The nanobody covers a surface of its target, a bacterial HicB family antitoxin from a type II toxin-antitoxin system, where strands rich in aromatic side chains meet a helix and nearby loops. All structures here are computed, and each effect on binding comes from a calculation rather than an experiment.

Target sequence: MNAALYPARIWREGGVYYVQFLDLENGFTFGNTLLEAQDMAADVLSALLASCIEHGAPIPEPSSRKGKDIYLIAPDAKVQAALLLRTARASRSQGEVAEAMGTTWQAYQKIEQPDANTTLSKLQKAAKVLGKRLVIELR

Starting nanobody: QVQLQESGGGLVQAGGSLRLSCVASGRSISLDAMVWFRQAPGKERKFVAAIGNFSTLYAESVKGRFTISRDNAKNTVHLQMNSLKPEDTAVYYCHSIYFPTGEKYWGKGTQVTVSS

Folding the sequences together gives this model.
């Protein structure tokens, strides 16, 4: 199951916590505390992934890296939902998925936008059409 | 192989403003975290502010008074310092961290003196 969790290295130097995502070259930020750095990491990740979606750029895949200074960061829930739907759709067109859902391709295209405020019922329906089960996790 | 040049320091009365600039040469700073530090006489260097491409961070002592900004096209970082206090008196250093390699560079510093 791909939960769109991206590994970031977080380390302290000179009184600042620095963050570098392993899979996003310009994915760096910082915080005054570890908690703030993790919050800022989620914000930067969300912005970068949303930009990829909006501009049709390749979306970097999260690497499977573990370590004492490696933290798994989730993007904002709206961005995560858009990203997971796009990943699950794979090579199918948005039109094919929309038809299977009984909706227009414009309506389906909207739920794949990173700023979409899609209902849980609609996400569940889209997941089912894509051969997936929607799972909600609080971490 | 990055050179950082600060400017904009000087003498100012308490309550006044200054705008510091840091111009980078030798490489684009688009993948750098750019950081301002300051050092008062006899004291260790202290963090002031940092800027990435999507984020800023401020030391609590300057939050609300100082604003960091960057212009990657001009390879420049600015520090707008408002409501200056005598305790802001220090040499201000521009610092870069190039995230792809971890390379770090320091400017030579610019003096800021705030008179009461």
């Amino acid at each position: 199951m791909n939960a769109a969790l991206y590994p970031a290295r977080i380390w302290r130097e000179g009184g600042v916590y620095y963050v570098q995502f392993l899979d996003l070259e310009n994915g760096f930020t910082f915080g005054n505390t570890l908690l703030e750095a993790q919050d800022m990491a989620a914000d930067v990740l969300s912005a970068l992934l949303a930009s990829c979606i909006e501009h049709g750029a390749p979306i970097p895949e999260p690497s499977s890296r573990k370590g004492k200074d490696i933290y798994l960061i989730a993007p904002d829930a709206k961005v995560q939902a858009a990203l997971l739907l796009r990943t699950a759709r794979a090579s199918r067109s948005q039109g094919e998925v929309a038809e299977a859902m009984g909706t227009t391709w414009q309506a389906y295209q909207k739920i794949e936008q990173p700023d979409a405020n899609t209902t849980l019922s609609k996400l569940q329906k889209a997941a089912k059409v894509l051969g997936k089960r929607l799972v909600i996790e609080l971490r | 192989q990055v050179q950082l040049q600060e400017s904009g320091g000087g003498l100012v009365q308490a309550g006044g403003s200054l705008r510091l600039s840091c111009v980078a040469s030798g490489r684009s700073i688009s993948l750098d975290a750019m950081v301002w530090f300051r050092q008062a006489p006899g004291k260790e260097r202290k963090f002031v502010a940092a800027i990435g491409n999507f984020s800023t961070l401020y030391a609590e002592s300057v939050k609300g008074r100082f604003t960091i900004s960057r212009d990657n096209a001009k390879n420049t970082v600015h520090l707008q310092m408002n409501s200056l206090k005598p305790e802001d008196t220090a040499v201000y250093y521009c610092h870069s961290i190039y995230f792809p390699t971890g390379e770090k560079y320091w400017g030579k510093g610019t003096q800021v003196t705030v008179s009461s």

Residues are numbered sequentially along each chain, not by an antibody scheme. At the start, the binder's CDR1 lies against target E25, N26, F28 and F30. CDR2 runs along target T29 to N32 and reaches V44 and L48 in the helix, while CDR3 meets target W11, E13, Y18, Q20 and F28. Every replacement is made in the binder, on the best design so far.

## Variant 1: A33W

With A33W in CDR1, predicted binding is greatly weakened relative to the starting design. The alanine rests against target F28 and F30, whereas the tryptophan variant yields no reliable model of the complex. There is probably too little room for an indole beside those rings. Alanine stays.

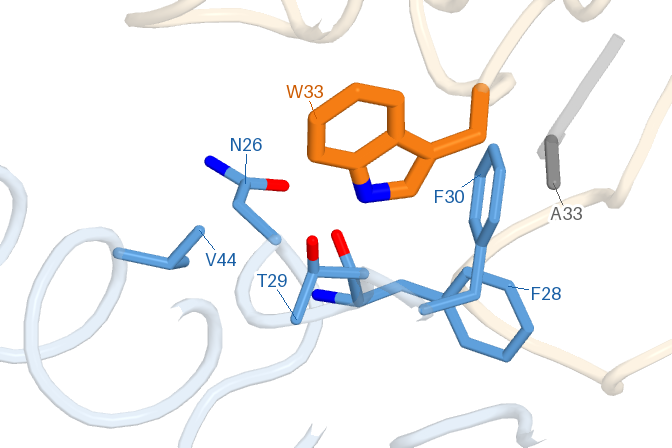
A33W is shown with target N26, F28, T29, F30 and V44, with the old side chain in gray, the new one in orange and target residues in blue. The close-ups each come from a single predicted structure, whose polar contacts are dashed; the text counts only contacts that most of the models share.

## Variant 2: L31N

Predicted binding by the L31N variant surpasses that of the starting design. This CDR1 leucine lies against E25 and N26 in a target loop; asparagine only grazes N26 and F28, and binder A33 loses contact with target F30. A polar side chain may be comfortable beside a polar loop, but the contacts do not explain the gain. L31N is carried forward.

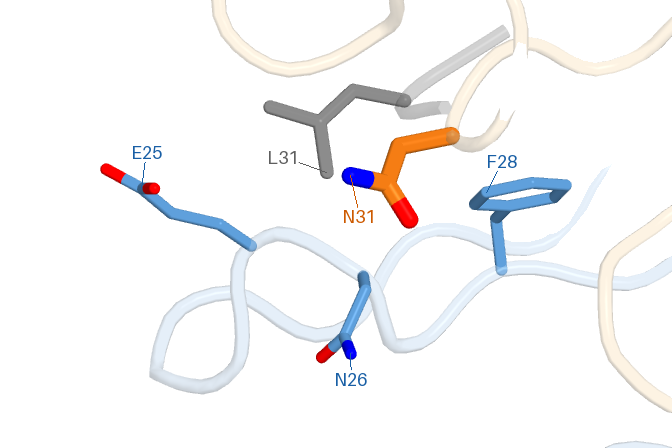
L31N is shown with target E25, N26 and F28.

## Variant 3: G52A

The replacement G52A is made in CDR2, and the computed outcome is a decline in binding. Glycine skims target F28 and F30, and alanine presses against both. However, binder N53 loses target F28, and binder F99 loses target Y18. Even a methyl group may be enough to shift the binder on this surface, so glycine is kept.

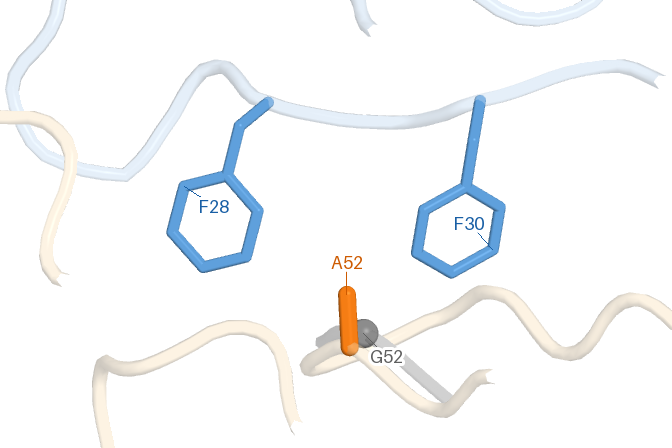
G52A is shown with target F28 and F30.

## Variant 4: G52F

With G52F applied, binding is expected to be sharply reduced. No dependable pose emerges, so there are no new contacts to compare with glycine's light touch on target F28 and F30. Aromatic rings can stack favorably, but only given space, which this position seems to lack. The variant is dropped.

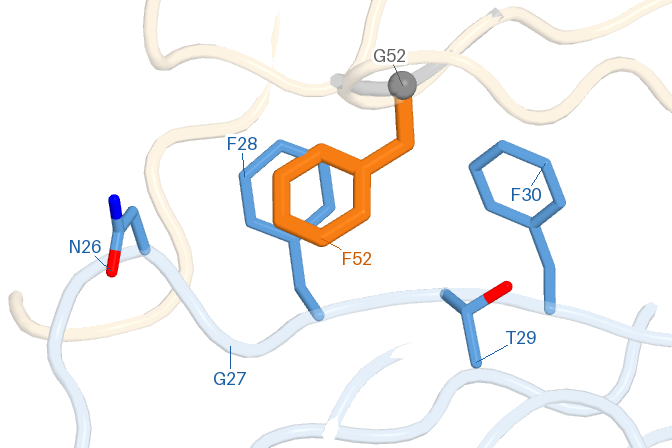
G52F is shown with target N26, G27, F28, T29 and F30, with the variant laid onto the earlier design's pose.

## Variant 5: S55R and F99W

For S55R in CDR2 together with F99W in CDR3, the prediction is much weaker binding than the best design so far. Serine 55 hydrogen-bonds to target T29. Arginine instead bonds to the F30 backbone, lies along F30 and M40, and forms a salt bridge with E36.

Phenylalanine 99 nestles among target W11, Y18, Q20 and F28. Tryptophan leaves the aromatic residues for Q20, L24 and E25, with hydrogen bonds to Q20 and L24. Binder Y58 also loses its backbone hydrogen bond to target N32. The new polar contacts apparently fail to repay these losses, though neither replacement can be blamed alone. Neither is kept.

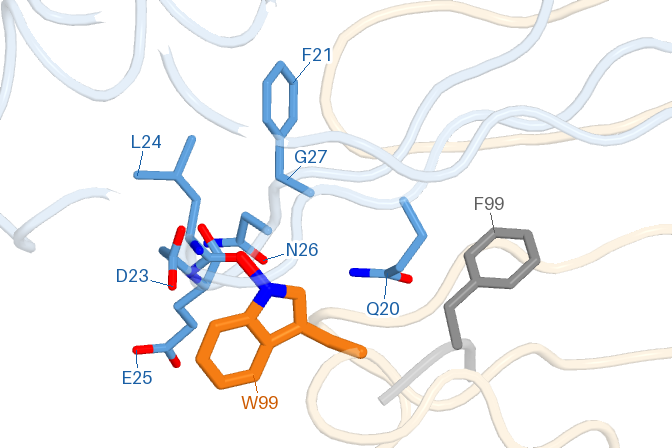
F99W is shown with target Q20, F21, D23, L24, E25, N26 and G27.

## Variant 6: S55D and L57Q

Modelled binding by the variant with S55D and L57Q, both in CDR2, falls far short of the best design so far. Aspartate retains serine's hydrogen bond to target T29 and adds contact with M40. Leucine 57 covers target F30, G31 and N32; glutamine gives up G31 but hydrogen-bonds to N32 and E36.

Binder F47 gains a backbone hydrogen bond with target G14, while binder F99 loses target W11 and Y18. That lost aromatic contact may matter, as may an added negative charge near an acidic helix, but the pair cannot separate these effects. Both replacements are discarded.

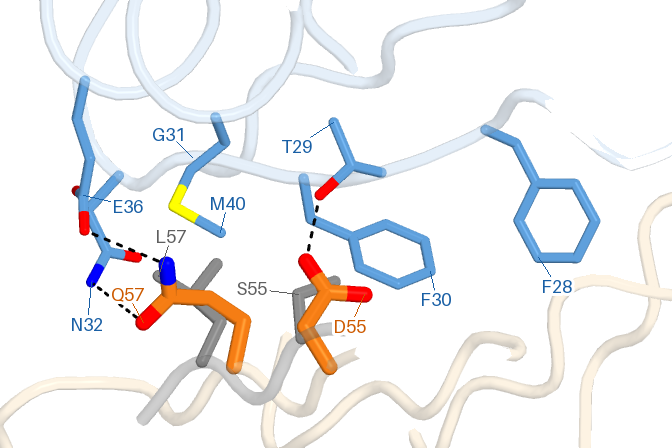
L57Q and S55D are shown with target F28, T29, F30, G31, N32, E36 and M40.

## Variant 7: L57N

The replacement L57N brings a steep decline in predicted binding. Leucine spans target F30, G31 and N32, but with asparagine the binder cannot be placed with confidence. A short, polar amide is probably a poor cover for the F30 ring. Leucine remains.

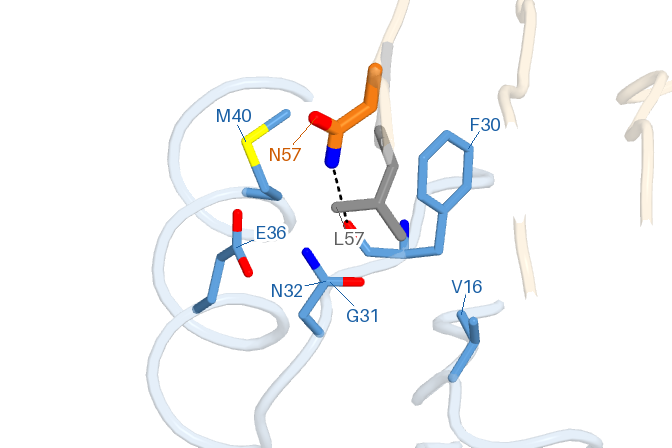
L57N is shown with target V16, F30, G31, N32, E36 and M40.

## Variant 8: G52T

With G52T applied, binding is presumably much reduced, and the model gives no trustworthy pose. Threonine branches close to the backbone, placing bulk where glycine just clears target F28 and F30. Like alanine and phenylalanine, it suggests a tight space or a backbone shape that needs glycine. It is not kept.

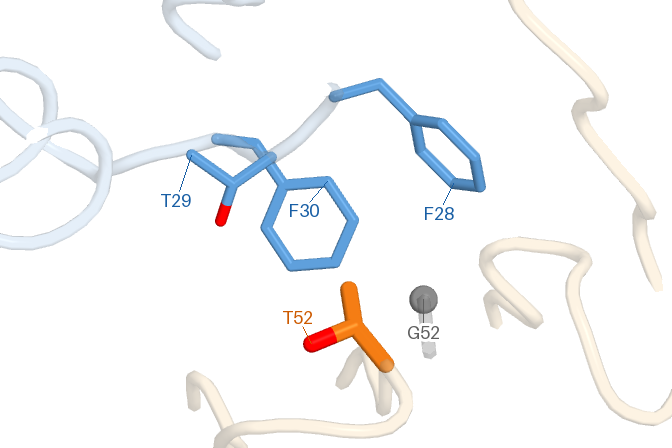
G52T is shown with target F28, T29 and F30.

## Variant 9: N53D and P100L

For N53D in CDR2 with P100L in CDR3, computed binding is greatly weakened. Beforehand, asparagine 53 leans on target F28 and proline 100 brushes target Q20 and E25; afterward, the pose is too uncertain to read. A charge beside an aromatic ring or the loss of proline's rigidity could each be responsible. Both original residues stay.

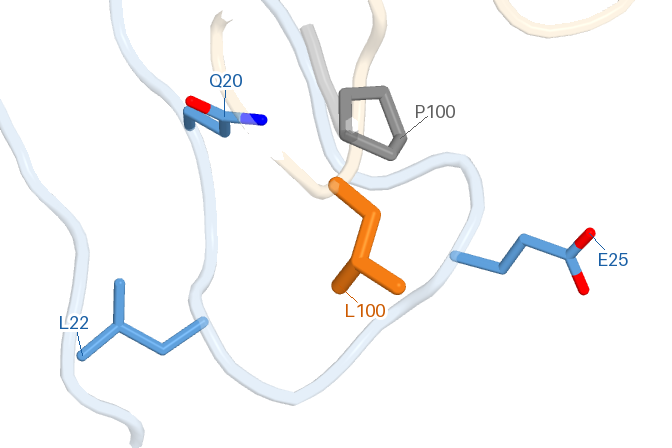
P100L is shown with target Q20, L22 and E25.

## Variant 10: A33W

Predicted binding by the A33W variant, now made with asparagine at binder position 31, trails far behind the best design so far. Here alanine contacts only target F28, yet tryptophan again produces no reliable complex. The lost contact with F30 does not seem to have opened usable space, and alanine is retained.

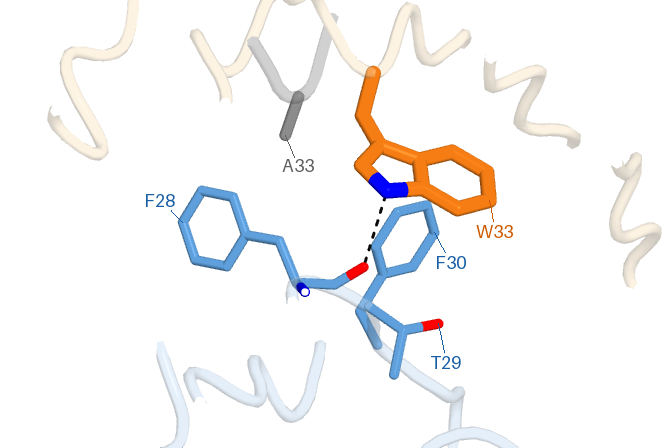
A33W is shown with target F28, T29 and F30.

## Variant 11: L57Q

The replacement L57Q is made alone, and the modelled outcome is a large decline. Glutamine stays against target F30 and hydrogen-bonds to its backbone and to E36, but gives up leucine's contacts with G31 and N32. Binder F37 gains target G14, while binder N53 loses target F28 and binder F99 loses target W11 and Y18.

L57Q is thus enough to cause a large predicted loss without S55D. Leucine, which stays, may help seat the whole binder in a way that neither amide can.

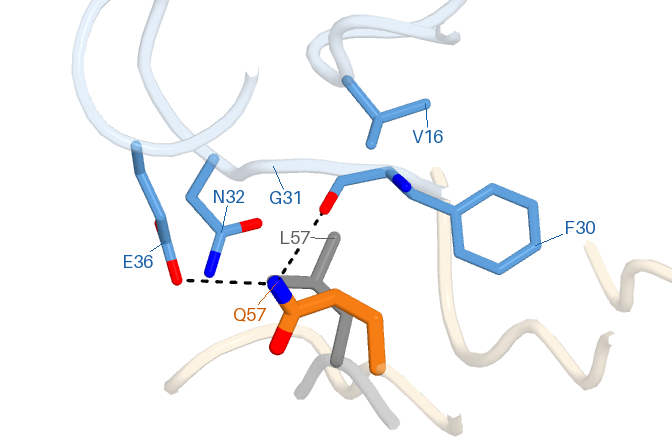
L57Q is shown with target V16, F30, G31, N32 and E36.

## Variant 12: F99M

With F99M applied, binding is expected to be enhanced. Methionine meets the same target residues as phenylalanine: W11, Y18, Q20 and F28. Elsewhere, binder A33 and S55 gain target F30 and binder L57 gains target V16, although binder N53 loses target F28. A flexible hydrophobic chain may fit this cluster more easily than a rigid ring and let the other loops settle. F99M is carried forward.

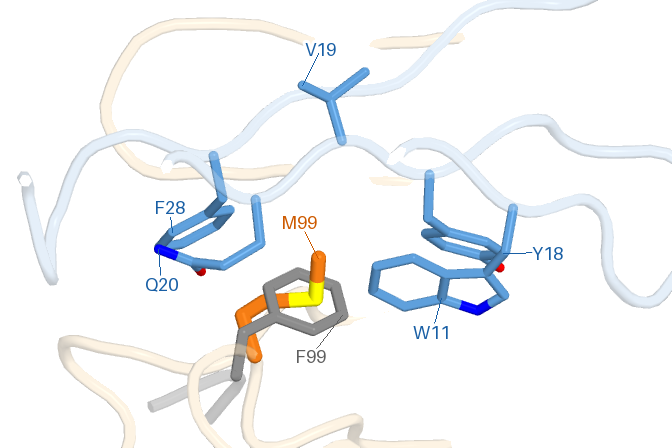
F99M is shown with target W11, Y18, V19, Q20 and F28.

## Variant 13: G52A

For G52A, now alongside methionine 99, predicted binding is weakened relative to the best design so far. Alanine again turns a light touch on target F28 and F30 into firm contact, this time with no losses elsewhere. The contacts alone do not explain the decline, but crowding or backbone strain would fit every replacement tried here. Glycine stays.

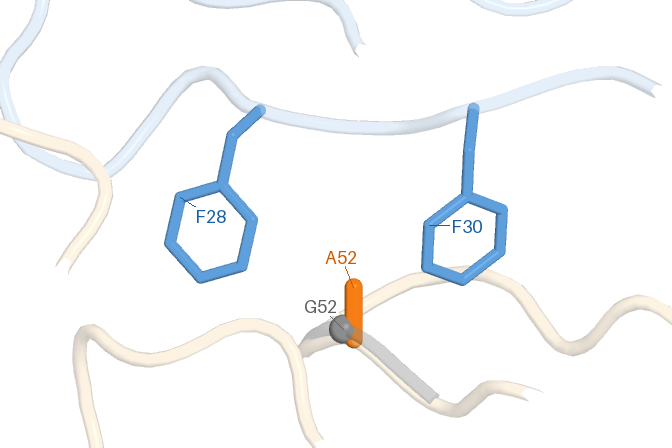
G52A is shown with target F28 and F30.

## Variant 14: S55K

Computed binding by the S55K variant exceeds that of the best design so far. Lysine gives up serine's hydrogen bond to target T29, keeps contact with F30, and extends along M40 to a salt bridge with D43. Its hydrocarbon stem and charged tip plausibly suit a helix offering both nonpolar surface and an acid. Arginine reached E36 instead, but came with F99W, so the two cannot be compared directly. S55K is carried forward.

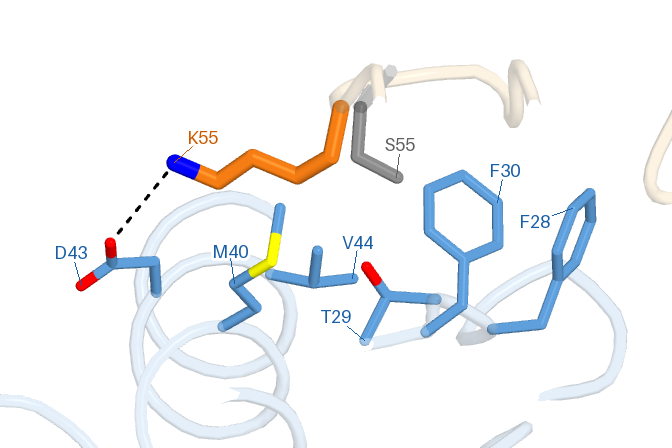
S55K is shown with target F28, T29, F30, M40, D43 and V44.

## Variant 15: N31L and F54L

The replacements N31L in CDR1 and F54L in CDR2 are made together, and the predicted outcome is an improvement. The restored leucine 31 lies against target E25 and N26, which asparagine only grazed. Leucine 54 meets target V44 and L48, as phenylalanine did. Binder N53 regains target F28 and hydrogen-bonds to the N26 backbone, binder K55 adds target V44, and binder L57 loses target V16.

A smaller residue at 54 may let CDR2 sit closer, but neither replacement can take the credit alone. Since asparagine was favored earlier, the preference at 31 remains unsettled. Both are carried forward.

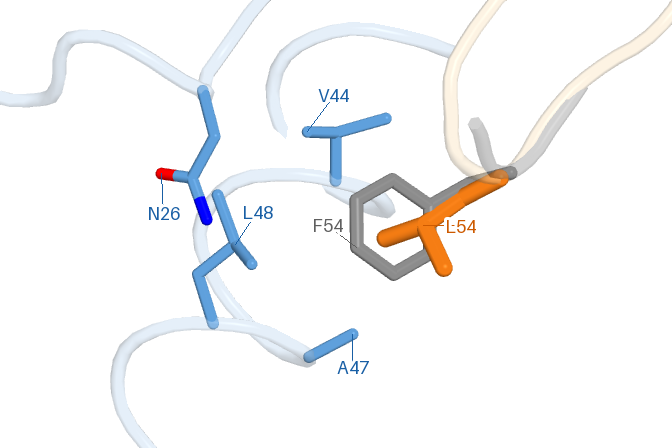
F54L is shown with target N26, V44, A47 and L48.

## Variant 16: A33V

With A33V applied, binding is presumably reduced. Valine keeps alanine's contacts with target F28 and F30 and adds Y18. Taken with the tryptophan variants, this suggests that extra bulk here crowds the aromatic surface more than it fills a gap. Alanine is kept.

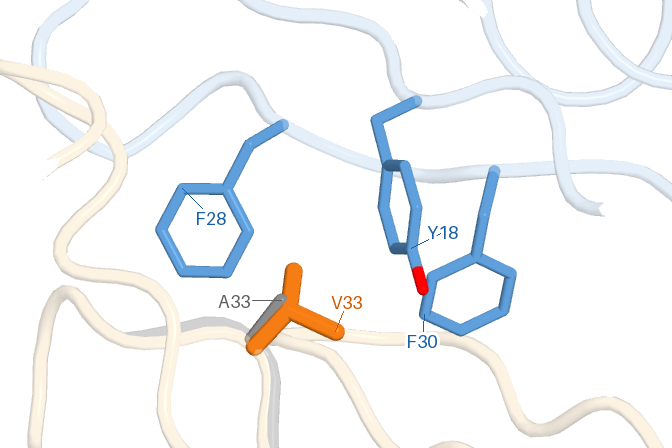
A33V is shown with target Y18, F28 and F30.

## Variant 17: S30D

For S30D in CDR1, predicted binding is essentially unchanged. Serine and aspartate alike make only glancing contact with target F28, so the position probably lies too near the rim for the charge to matter. The replacement is not adopted.

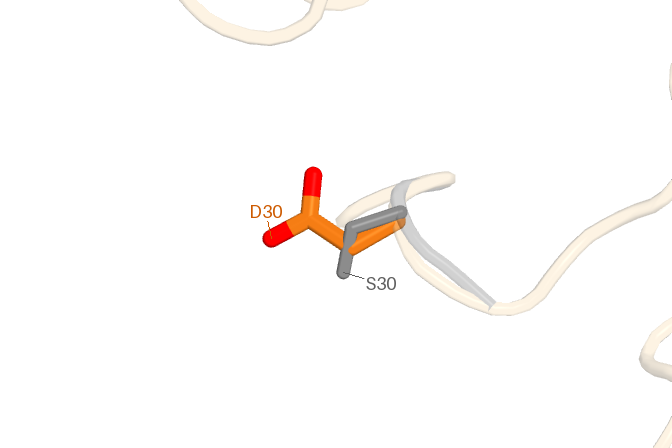
S30D is shown alone, as no target residue is close enough to be drawn.

## The best design and what the target favors

The best design overall is variant 15, which differs from the start by F54L, S55K and F99M. Its modelled interface is confident, and its predicted binding is far better than that of the starting nanobody.

Final nanobody: QVQLQESGGGLVQAGGSLRLSCVASGRSISLDAMVWFRQAPGKERKFVAAIGNLKTLYAESVKGRFTISRDNAKNTVHLQMNSLKPEDTAVYYCHSIYMPTGEKYWGKGTQVTVSS

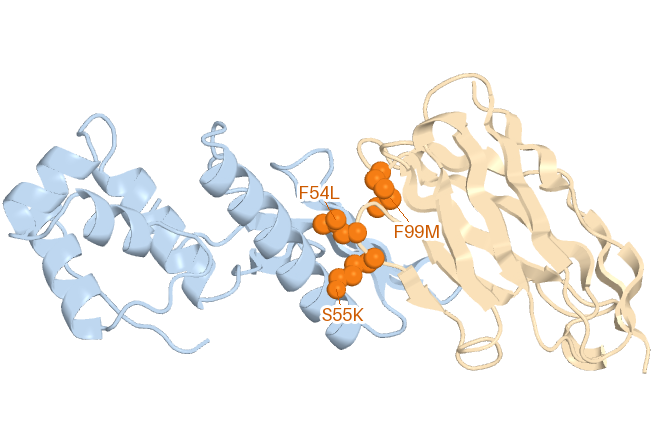
The whole final complex is shown with the target in pale blue, the binder in pale orange and the side chains that differ from the start as orange spheres.

The predictions favor a close, uncrowded fit over target F28 and F30, with glycine at binder position 52 and alanine at 33. Around that center, they favor leucine at 57 across target F30 to N32 and flexible methionine at 99 against target W11, Q20 and F28. On the target helix, they favor a hydrophobic residue at binder 54 for V44 and L48, and lysine at 55 to reach D43.

Other binder contacts persist but are not tested alone: F47 with target V16, A50 with F30, I97 with Y18, the Y58 backbone bond to N32 and the K104 salt bridge to E13. Binder N53 and P100 are best left in place, since replacing them together fares badly, while positions 30 and 31 appear more forgiving.

The predictions argue against larger side chains at binder 33 or 52, polar amides at 57, and new hydrogen bonds gained at the cost of contact with the target's aromatic strands.